The target is an acyltransferase from Curtobacterium.

Target sequence: MINAHVTIAGRATLTVGARTFLNEGIYLDLSEQITIGKDCAIGHQVLFTTATHQLAKAGRRAGPAVVRPIVVGDGTWIGSRATILPGVRIGSGSVVGAGAVVTSDIPNNSVYAGVPARLIRALDTDLEPETETRA

Starting minibinder sequence: MIERISFSLPEEGNVVWIIDLSSFRETEDGAYFIVTRIDLDDPSRRERYVVRFDADGNQTALERISR

In silico complex, binder last:
């Protein structure tokens, strides 16, 4: 197996559940805590960012620093080079497309992708698809 | 078998830590892995540490082992 190196900065707590796979080059900004559930697959070079700035006036747009935690639910697959922004909660059994920038919460059993990440489709393990039926 | 691990690493100015995930080993009484501390103000200085966990996955130690 290729050795996987994961970089950590900051002093907040990292929690990782059993059987979760962390690939090479992941960066964890632990200015605030990050919790990754069990049975997740986290792709190469995924960036978890827990720190940002409040938007300020044009003289200096990066205002005071803020930190917000990140949570990834069990069984979720995050594609390579995705970026997860501060405060994002990703539900269980979801998929984040490679290269996506996740700016808002992702529900359970959903595929999100793109920049910014948007819903591609629901996955059917917990909910039936809305019928288009068919009526 | 450990259901999760939970840990934090000290913040000492301009420092990052690199986890060597290939070093992860479950033991009879817990688990451990190797981390490297890199001082970004003097990156030629690298220090290796062991992070140890009890059987519940809670951090019990952070011990320097080499430079």
């Amino acid at each position: 197996m290729i050795n996987a190196h994961v970089t950590i900065a900051g002093r907040a707590t990292l929690t990782v559940g059993a059987r979760t796979f962390l690939n090479e080059g992941i960066y964890l900004d632990l200015s605030e805590q990050i919790t990754i559930g069990k049975d997740c697959a986290i792709g190469h070079q995924v960036l978890f960012t827990t720190a940002t700035h409040q938007l300020a006036k044009a003289g200096r747009r990066a205002g005071p620093a803020v930190v917000r935690p990140i949570v990834v639910g069990d069984g979720t697959w995050i594609g390579s080079r995705a970026t997860i922004l501060p405060g994002v909660r990703i539900g269980s059994g979801s998929v984040v497309g490679a290269g996506a920038v996740v700016t808002s919460d992702i529900p359970n059993n959903s595929v999100y992708a793109g920049v910014p990440a948007r819903l591609i489709r629901a996955l059917d393990t917990d909910l039936e698809p809305e019928t288009e039926t068919r009526a | 078998m450990i259901e999760r691990i939970s840990f934090s690493l000290p913040e000492e100015g301009n420092v990052v830590w690199i986890i060597d995930l290939s070093s992860f080993r479950e033991t009879e009484d817990g688990a451990y892995f190797i981390v490297t501390r890199i001082d970004l103000d003097d990156p030629s200085r690298r220090e290796r540490y062991v992070v140890r966990f009890d059987a519940d996955g809670n951090q019990t130690a952070l011990e320097r082992i080499s430079r």

Both the structures and the effects described here are computed: each effect is read from the interface score of a structure prediction model, and none has been tested in an experiment.

### Variant 1: Leu21Met

This mutation replaces binder Leu21, which sits in the loop just after the second strand. In the starting design, the first parent, its backbone hydrogen-bonds with the backbone of the target's Ala4, and its side chain packs against the target's Ala4, Val6 and Leu22.

The variant scores level with the parent, so Leu21 stays. Met21 keeps the same backbone hydrogen bond and reaches the same three target residues. Both side chains are hydrophobic and similar in size, which probably explains why the model sees little difference.

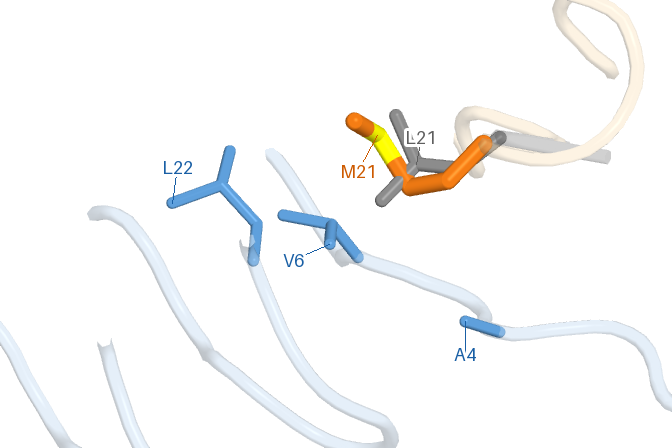
Leu21Met, with the old binder side chain in gray, the new one in orange, and the target's Ala4, Val6 and Leu22 in blue. Only one of the repeated predictions is pictured each time, with dashes for its possible hydrogen bonds; the text goes by what most predictions agree on, which may be fewer bonds.

### Variant 2: Leu21Gln

The same loop position now receives a polar side chain. The residue being replaced is still Leu21, with its backbone hydrogen bond to the target's Ala4 and its packing on Ala4, Val6 and Leu22.

Here the predicted effect is positive, and the mutation is carried forward into a new parent. Gln21 packs on the target's Phe21 and Leu22, and its side chain hydrogen-bonds to the backbone of Leu22. The contacts with Ala4 and Val6 are no longer listed. The likely gain is polarity: glutamine can hydrogen-bond to exposed backbone, which neither leucine nor methionine can do with its side chain.

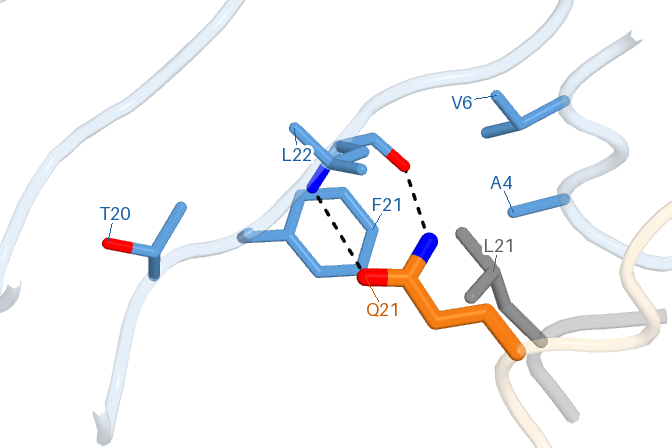
Leu21Gln, with the target's Ala4, Val6, Thr20, Phe21 and Leu22.

### Variant 3: Arg4Tyr

Binder Arg4 lies at the start of the first strand, where it packs on the target's Thr15. The mutation exchanges a long, positively charged side chain for an aromatic one.

By the model, this variant is more likely to bind than the parent, and Tyr4 is kept. The new side chain packs on Thr15, Gly17, Gly37 and Lys38 of the target, a much wider footprint. Next to it, binder Glu3 gains a salt bridge with the target's Lys38, while binder Ser6 loses its packing on Thr15. A plausible reason for the gain is that tyrosine offers a broad aromatic surface and removes a positive charge from the neighborhood of Lys38.

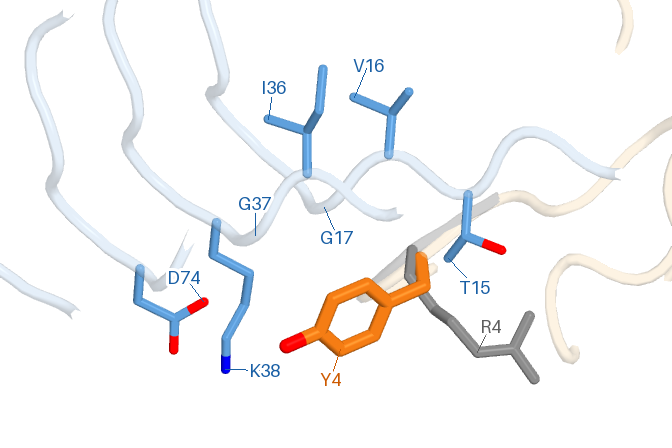
Arg4Tyr, with the target's Thr15, Val16, Gly17, Ile36, Gly37, Lys38 and Asp74.

### Variant 4: Glu11Asn

Binder Glu11 sits in the loop between the two strands and packs on the target's Arg11. Asparagine is shorter and carries no charge.

The variant scores below the parent, and Glu11 is retained. Asn11 packs on the target's Gly10 instead of Arg11. Two contacts elsewhere also disappear: binder Leu9 no longer packs on the target's Ile8, nor binder Val16 on the target's Thr7. The loss of this neighboring packing may account for the drop, though the contacts do not show why this mutation would cause it.

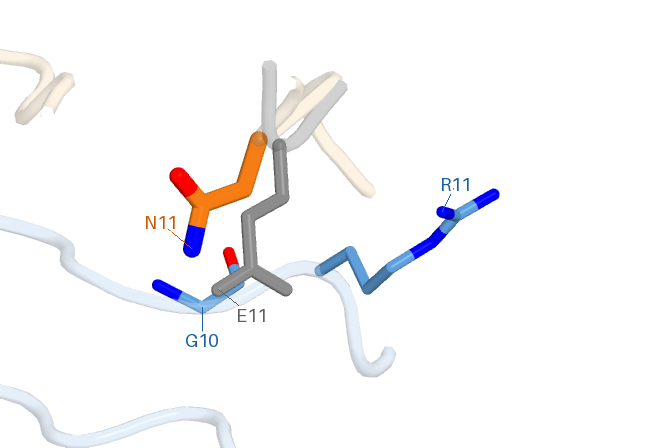
Glu11Asn, with the target's Gly10 and Arg11.

### Variant 5: Ile19Leu

Ile19 is in the binder's second strand. Its backbone hydrogen-bonds with the backbone of the target's Val6, and its side chain packs on the target's Val6 and Ile8. The mutation keeps the size and the hydrophobic character but moves the branch point of the side chain.

The modelled interaction gets stronger, and Leu19 joins the parent. The contacts do not explain this: Leu19 keeps the backbone hydrogen bond and the packing on Val6 but loses the packing on Ile8, and no new contact appears. The safest reading is that the model favors leucine here for reasons the contact list does not capture.

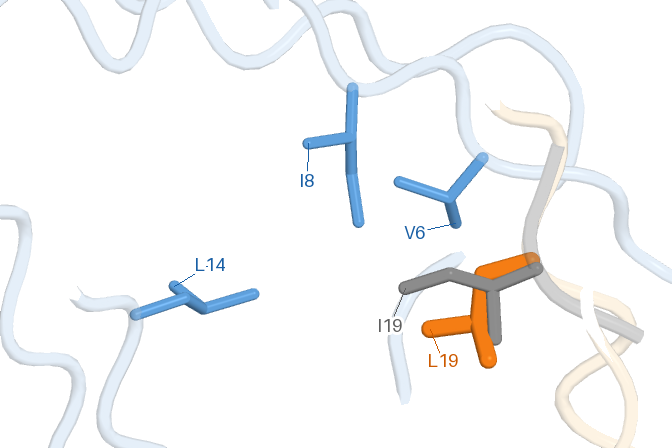
Ile19Leu, with the target's Val6, Ile8 and Leu14.

### Variant 6: Leu9Val

Binder Leu9, in the loop after the first strand, packs on the target's Ile8. Valine is also hydrophobic, but shorter.

This mutation is expected to reduce affinity, so the parent is unchanged. Val9 makes only slight contact with the target's Ile8, Gly10 and Arg11. Binder Glu11 gains a salt bridge with Arg11, yet the prediction still falls. The smaller side chain probably fills the space beside Ile8 less well.

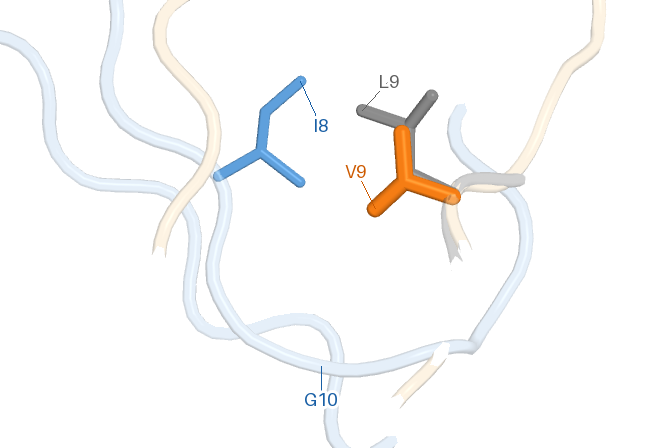
Leu9Val, with the target's Ile8 and Gly10.

### Variant 7: Glu3Val

Glu3 lies in the loop leading into the binder's first strand. Its backbone hydrogen-bonds with the backbone of the target's Ala18, and its side chain forms a salt bridge with the target's Lys38. Valine removes both the charge and the polarity.

The variant scores far below the parent, and Glu3 remains. Val3 keeps the backbone hydrogen bond and packs on Lys38, but the salt bridge is gone. The penalty is probably linked to placing a purely hydrophobic side chain, with no polar group to offer, beside a charged lysine.

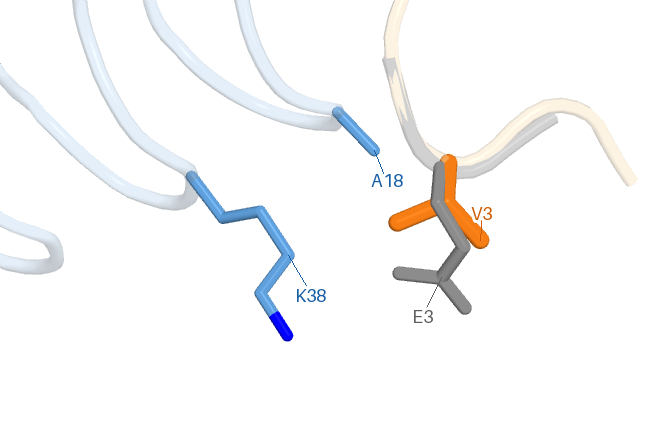
Glu3Val, with the target's Ala18 and Lys38.

### Variant 8: Ser8Gly

Binder Ser8 follows the first strand and has light contact with the target's Arg11, Ala12 and Thr13. Glycine strips the position of its side chain.

The predicted effect is negative, and Ser8 stays in the parent. Gly8 still has light contact with Arg11 and Ala12 but none with Thr13. The change in contacts is small, so the reason is uncertain; having no side chain to meet the target is the simplest candidate.

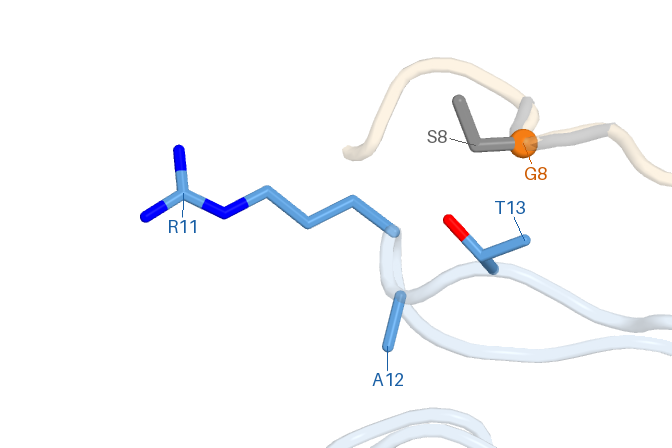
Ser8Gly, with the target's Arg11, Ala12 and Thr13.

### Variant 9: Ser8Thr

At the same position, threonine keeps the hydroxyl group of serine and adds a methyl group. The residue it replaces is again Ser8, lightly touching the target's Arg11, Ala12 and Thr13.

The model ranks the variant and the parent about equally, and Ser8 is not replaced. Thr8 packs more firmly on Thr13, while its contacts with Arg11 and Ala12 are no longer listed. A small hydroxyl-bearing side chain seems to suffice here, and the extra methyl group brings no clear benefit.

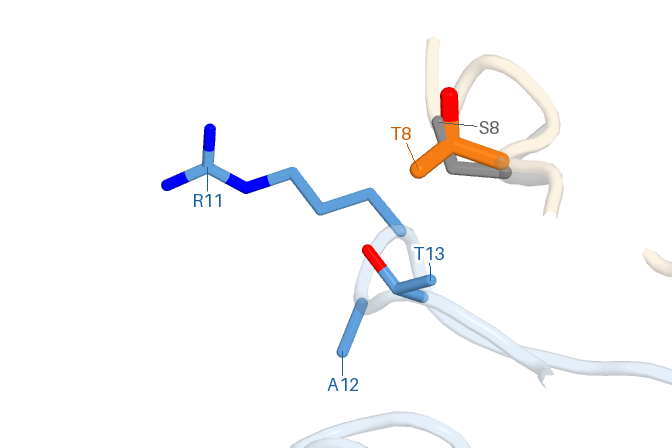
Ser8Thr, with the target's Arg11, Ala12 and Thr13.

### Variant 10: Gln21Ser

This mutation returns to the loop after the second strand. In the parent, the backbone of Gln21 hydrogen-bonds with the backbone of the target's Ala4. Its side chain hydrogen-bonds to the backbone of the target's Thr20 and Leu22, and packs on Phe21 and Leu22.

The predicted strength is essentially unchanged, and Gln21 is retained. Ser21 keeps the backbone hydrogen bond with Ala4, and its side chain hydrogen-bonds to the backbone of Ala4 and Leu22. The packing on Phe21 and Leu22 is lost. Since serine is also polar, its hydrogen bonds may make up for its smaller size.

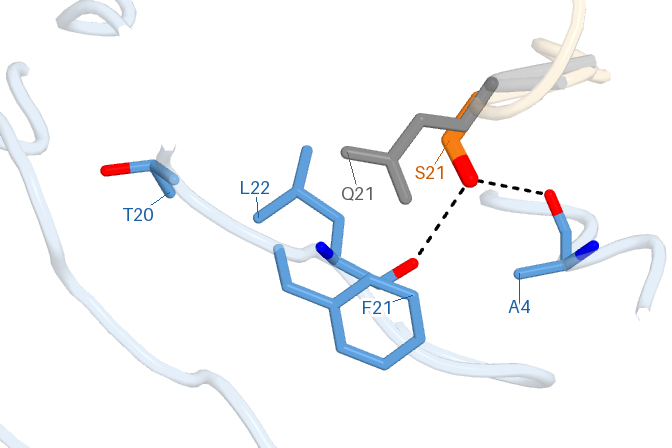
Gln21Ser, with the target's Ala4, Thr20, Phe21 and Leu22.

### Variant 11: Glu3Tyr

Glu3, with its backbone hydrogen bond to the target's Ala18 and its salt bridge to Lys38, is now exchanged for a large aromatic residue.

By the model, the variant is much less likely to bind than the parent, and it is set aside. Tyr3 keeps the backbone hydrogen bond with Ala18, but its side chain has no listed contact with Lys38. A bulky aromatic ring appears to be a poor substitute for a slender polar chain at this point.

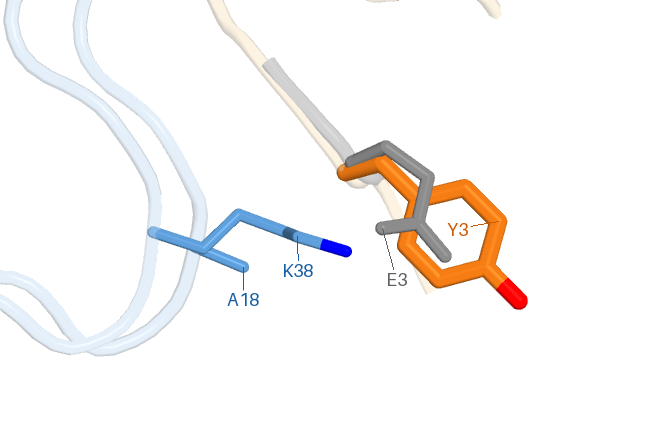
Glu3Tyr, with the target's Ala18 and Lys38.

### Variant 12: Asp20Gln

Binder Asp20, at the end of the second strand, has light contact with the target's Asn3, Ala4 and His5. Glutamine is longer and neutral.

No clear change is predicted, and Asp20 stays. Gln20 has the same light contact with the same three residues. The negative charge at this position therefore seems to matter little to the modelled interface.

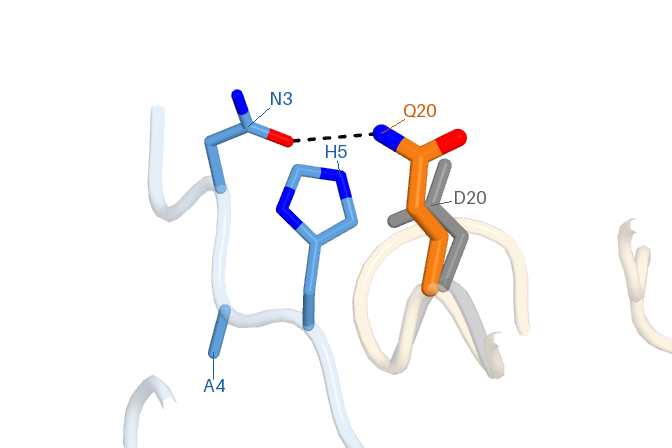
Asp20Gln, with the target's Asn3, Ala4 and His5.

### Variant 13: Ile5Phe

Ile5 is in the binder's first strand, and its one listed contact is a hydrogen bond between its backbone and that of the target's Val16. Phenylalanine is larger and aromatic.

The variant scores about the same as the parent, which is kept. Phe5 preserves the backbone hydrogen bond, and binder Glu3 gains packing on the target's Lys38. Because the contact at position 5 comes from the backbone, the nature of this hydrophobic side chain probably has little influence.

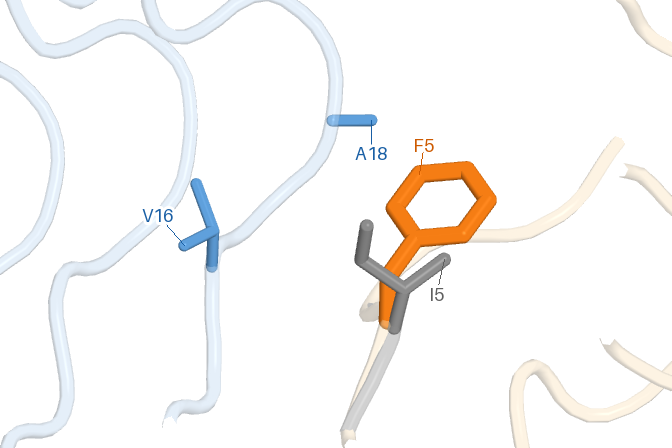
Ile5Phe, with the target's Val16 and Ala18.

### Variant 14: Ser6Gly

Binder Ser6, in the middle of the first strand, hydrogen-bonds to the target's Thr15. Glycine has no side chain with which to make such a bond.

The modelled interaction becomes far weaker, and Ser6 is retained. Gly6 has only light contact with the target's Thr13, Leu14 and Thr15, and the hydrogen bond is gone. Losing the hydroxyl group is the likely reason.

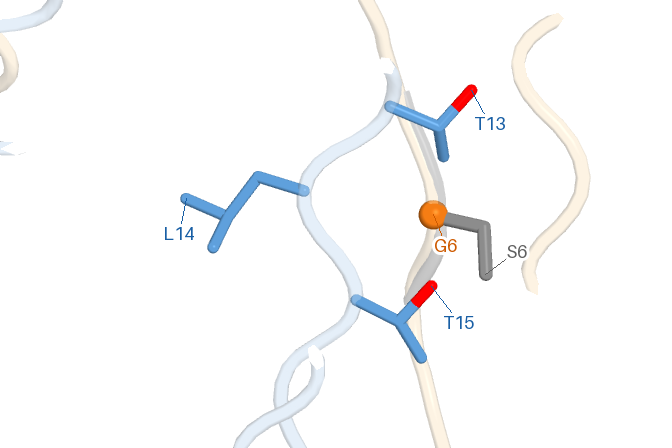
Ser6Gly, with the target's Thr13, Leu14 and Thr15.

### Variant 15: Glu11Ser

Glu11, in the loop between the strands, packs on the target's Gly10 and Arg11 in the current parent. Serine is small, polar and uncharged.

This mutation leaves the prediction about where it was, and Glu11 remains. Ser11 packs on Gly10 but no longer on Arg11. Loss of the negative charge beside Arg11 thus seems tolerable in itself, so it is unlikely to be the whole reason for the lower score of Glu11Asn.

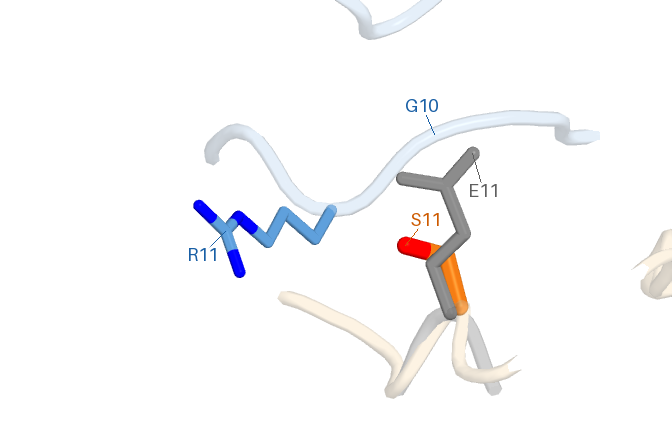
Glu11Ser, with the target's Gly10 and Arg11.

### Variant 16: Ser6Thr

Ser6, with its hydrogen bond to the target's Thr15, is exchanged for the other small residue that bears a hydroxyl group.

The model sees no meaningful difference from the parent, and Ser6 stays. Thr6 also hydrogen-bonds to Thr15. Together with the large loss for glycine, this suggests that the hydroxyl group matters here and the added methyl group does not.

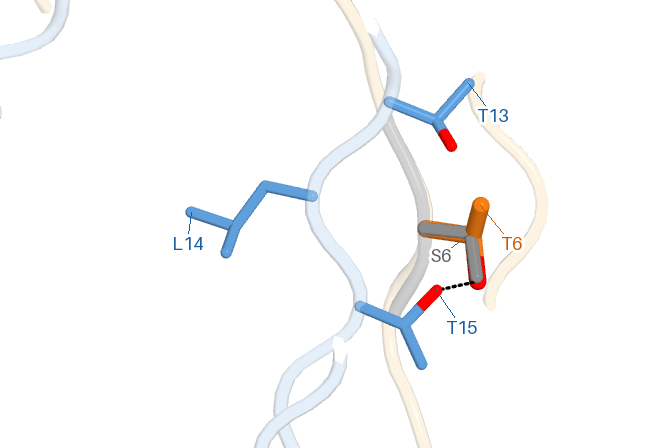
Ser6Thr, with the target's Thr13, Leu14 and Thr15.

### Variant 17: Ile2Thr

Ile2, near the binder's N-terminus, lightly touches the target's Ala18. Threonine is smaller and more polar.

The variant is expected to bind less tightly than the parent and is not carried forward. Thr2 has no lasting contact with the target, although binder Glu3 gains packing on Lys38. The loss of a modest hydrophobic contact with Ala18 may be responsible.

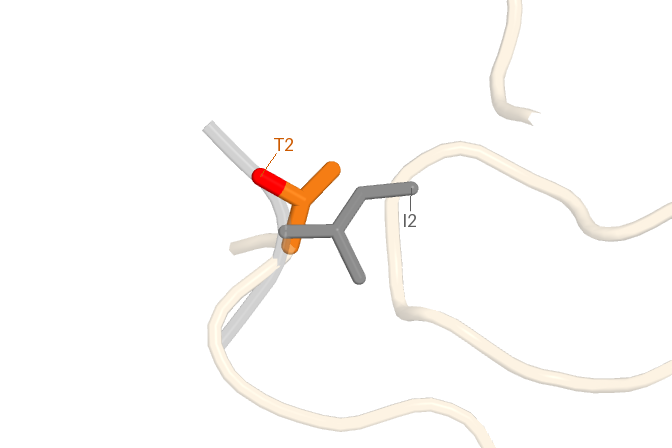
Ile2Thr, with no target residue close enough to be drawn.

### Variant 18: Glu3Gln

Glu3 is replaced by its neutral counterpart, which is nearly the same size and still polar. In the parent, Glu3 pairs its backbone with that of the target's Ala18 and its charge with that of Lys38.

The score is about level with the parent's, which stands. Gln3 keeps the backbone hydrogen bond with Ala18 but not the salt bridge. The charge therefore seems dispensable in the model, and a slender polar side chain appears to be enough.

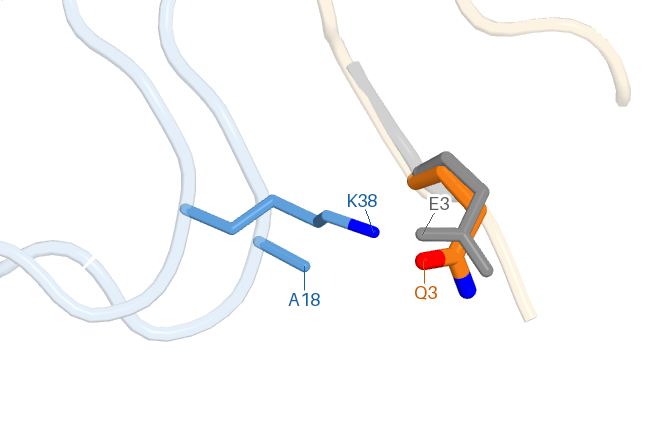
Glu3Gln, with the target's Ala18 and Lys38.

### The final design

The best design overall carries Arg4Tyr/Ile19Leu/Leu21Gln and scores far above the starting design. Each of the three mutations raised the prediction when it was added.

Final minibinder sequence: MIEYISFSLPEEGNVVWILDQSSFRETEDGAYFIVTRIDLDDPSRRERYVVRFDADGNQTALERISR

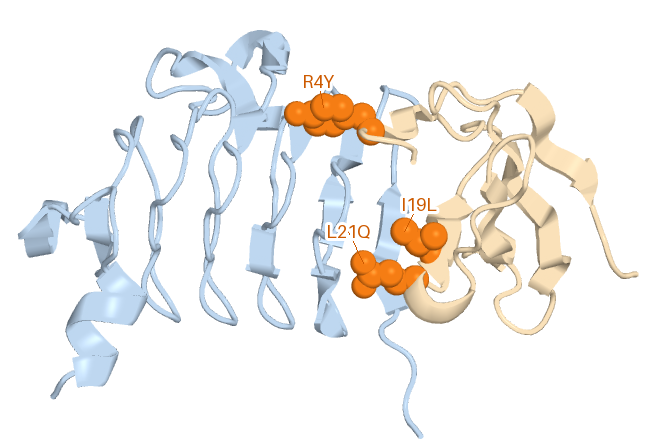
The whole final complex, with the target in pale blue, the binder in pale orange, and the side chains that differ from the start as orange spheres.

### What this target wants from a binder

The predictions favor a binder that lays two strands against the target's own strand edges. Backbone hydrogen bonds from binder positions 3, 5 and 7 meet the target's Ala18, Val16 and Leu14; those from positions 17, 19 and 21 meet Ile8, Val6 and Ala4. This pairing persists through many side-chain changes, so it does not by itself separate good variants from poor ones.

Position 4 favors tyrosine over arginine, next to Thr15, Gly17, Gly37 and Lys38. Position 3 calls for a slender polar side chain: glutamate and glutamine score alike, while valine and tyrosine are heavily penalized. Position 6 needs a small side chain with a hydroxyl group, and position 8 seems to prefer one too, with glycine worse at both.

Hydrophobic side chains suit position 9, where leucine beats valine beside Ile8, and position 2, where isoleucine beats threonine. Position 19 favors leucine over isoleucine, for reasons the contacts leave open. At position 21, polar glutamine improves on leucine, and serine matches glutamine.

Positions 5 and 20 tolerate the single change tried at each. Position 11 accepts glutamate or serine but not asparagine, without a clear rule. What to avoid, by these predictions, is glycine in the first strand or just after it, a hydrophobic or bulky aromatic side chain at position 3, and a shortened side chain facing Ile8 from position 9.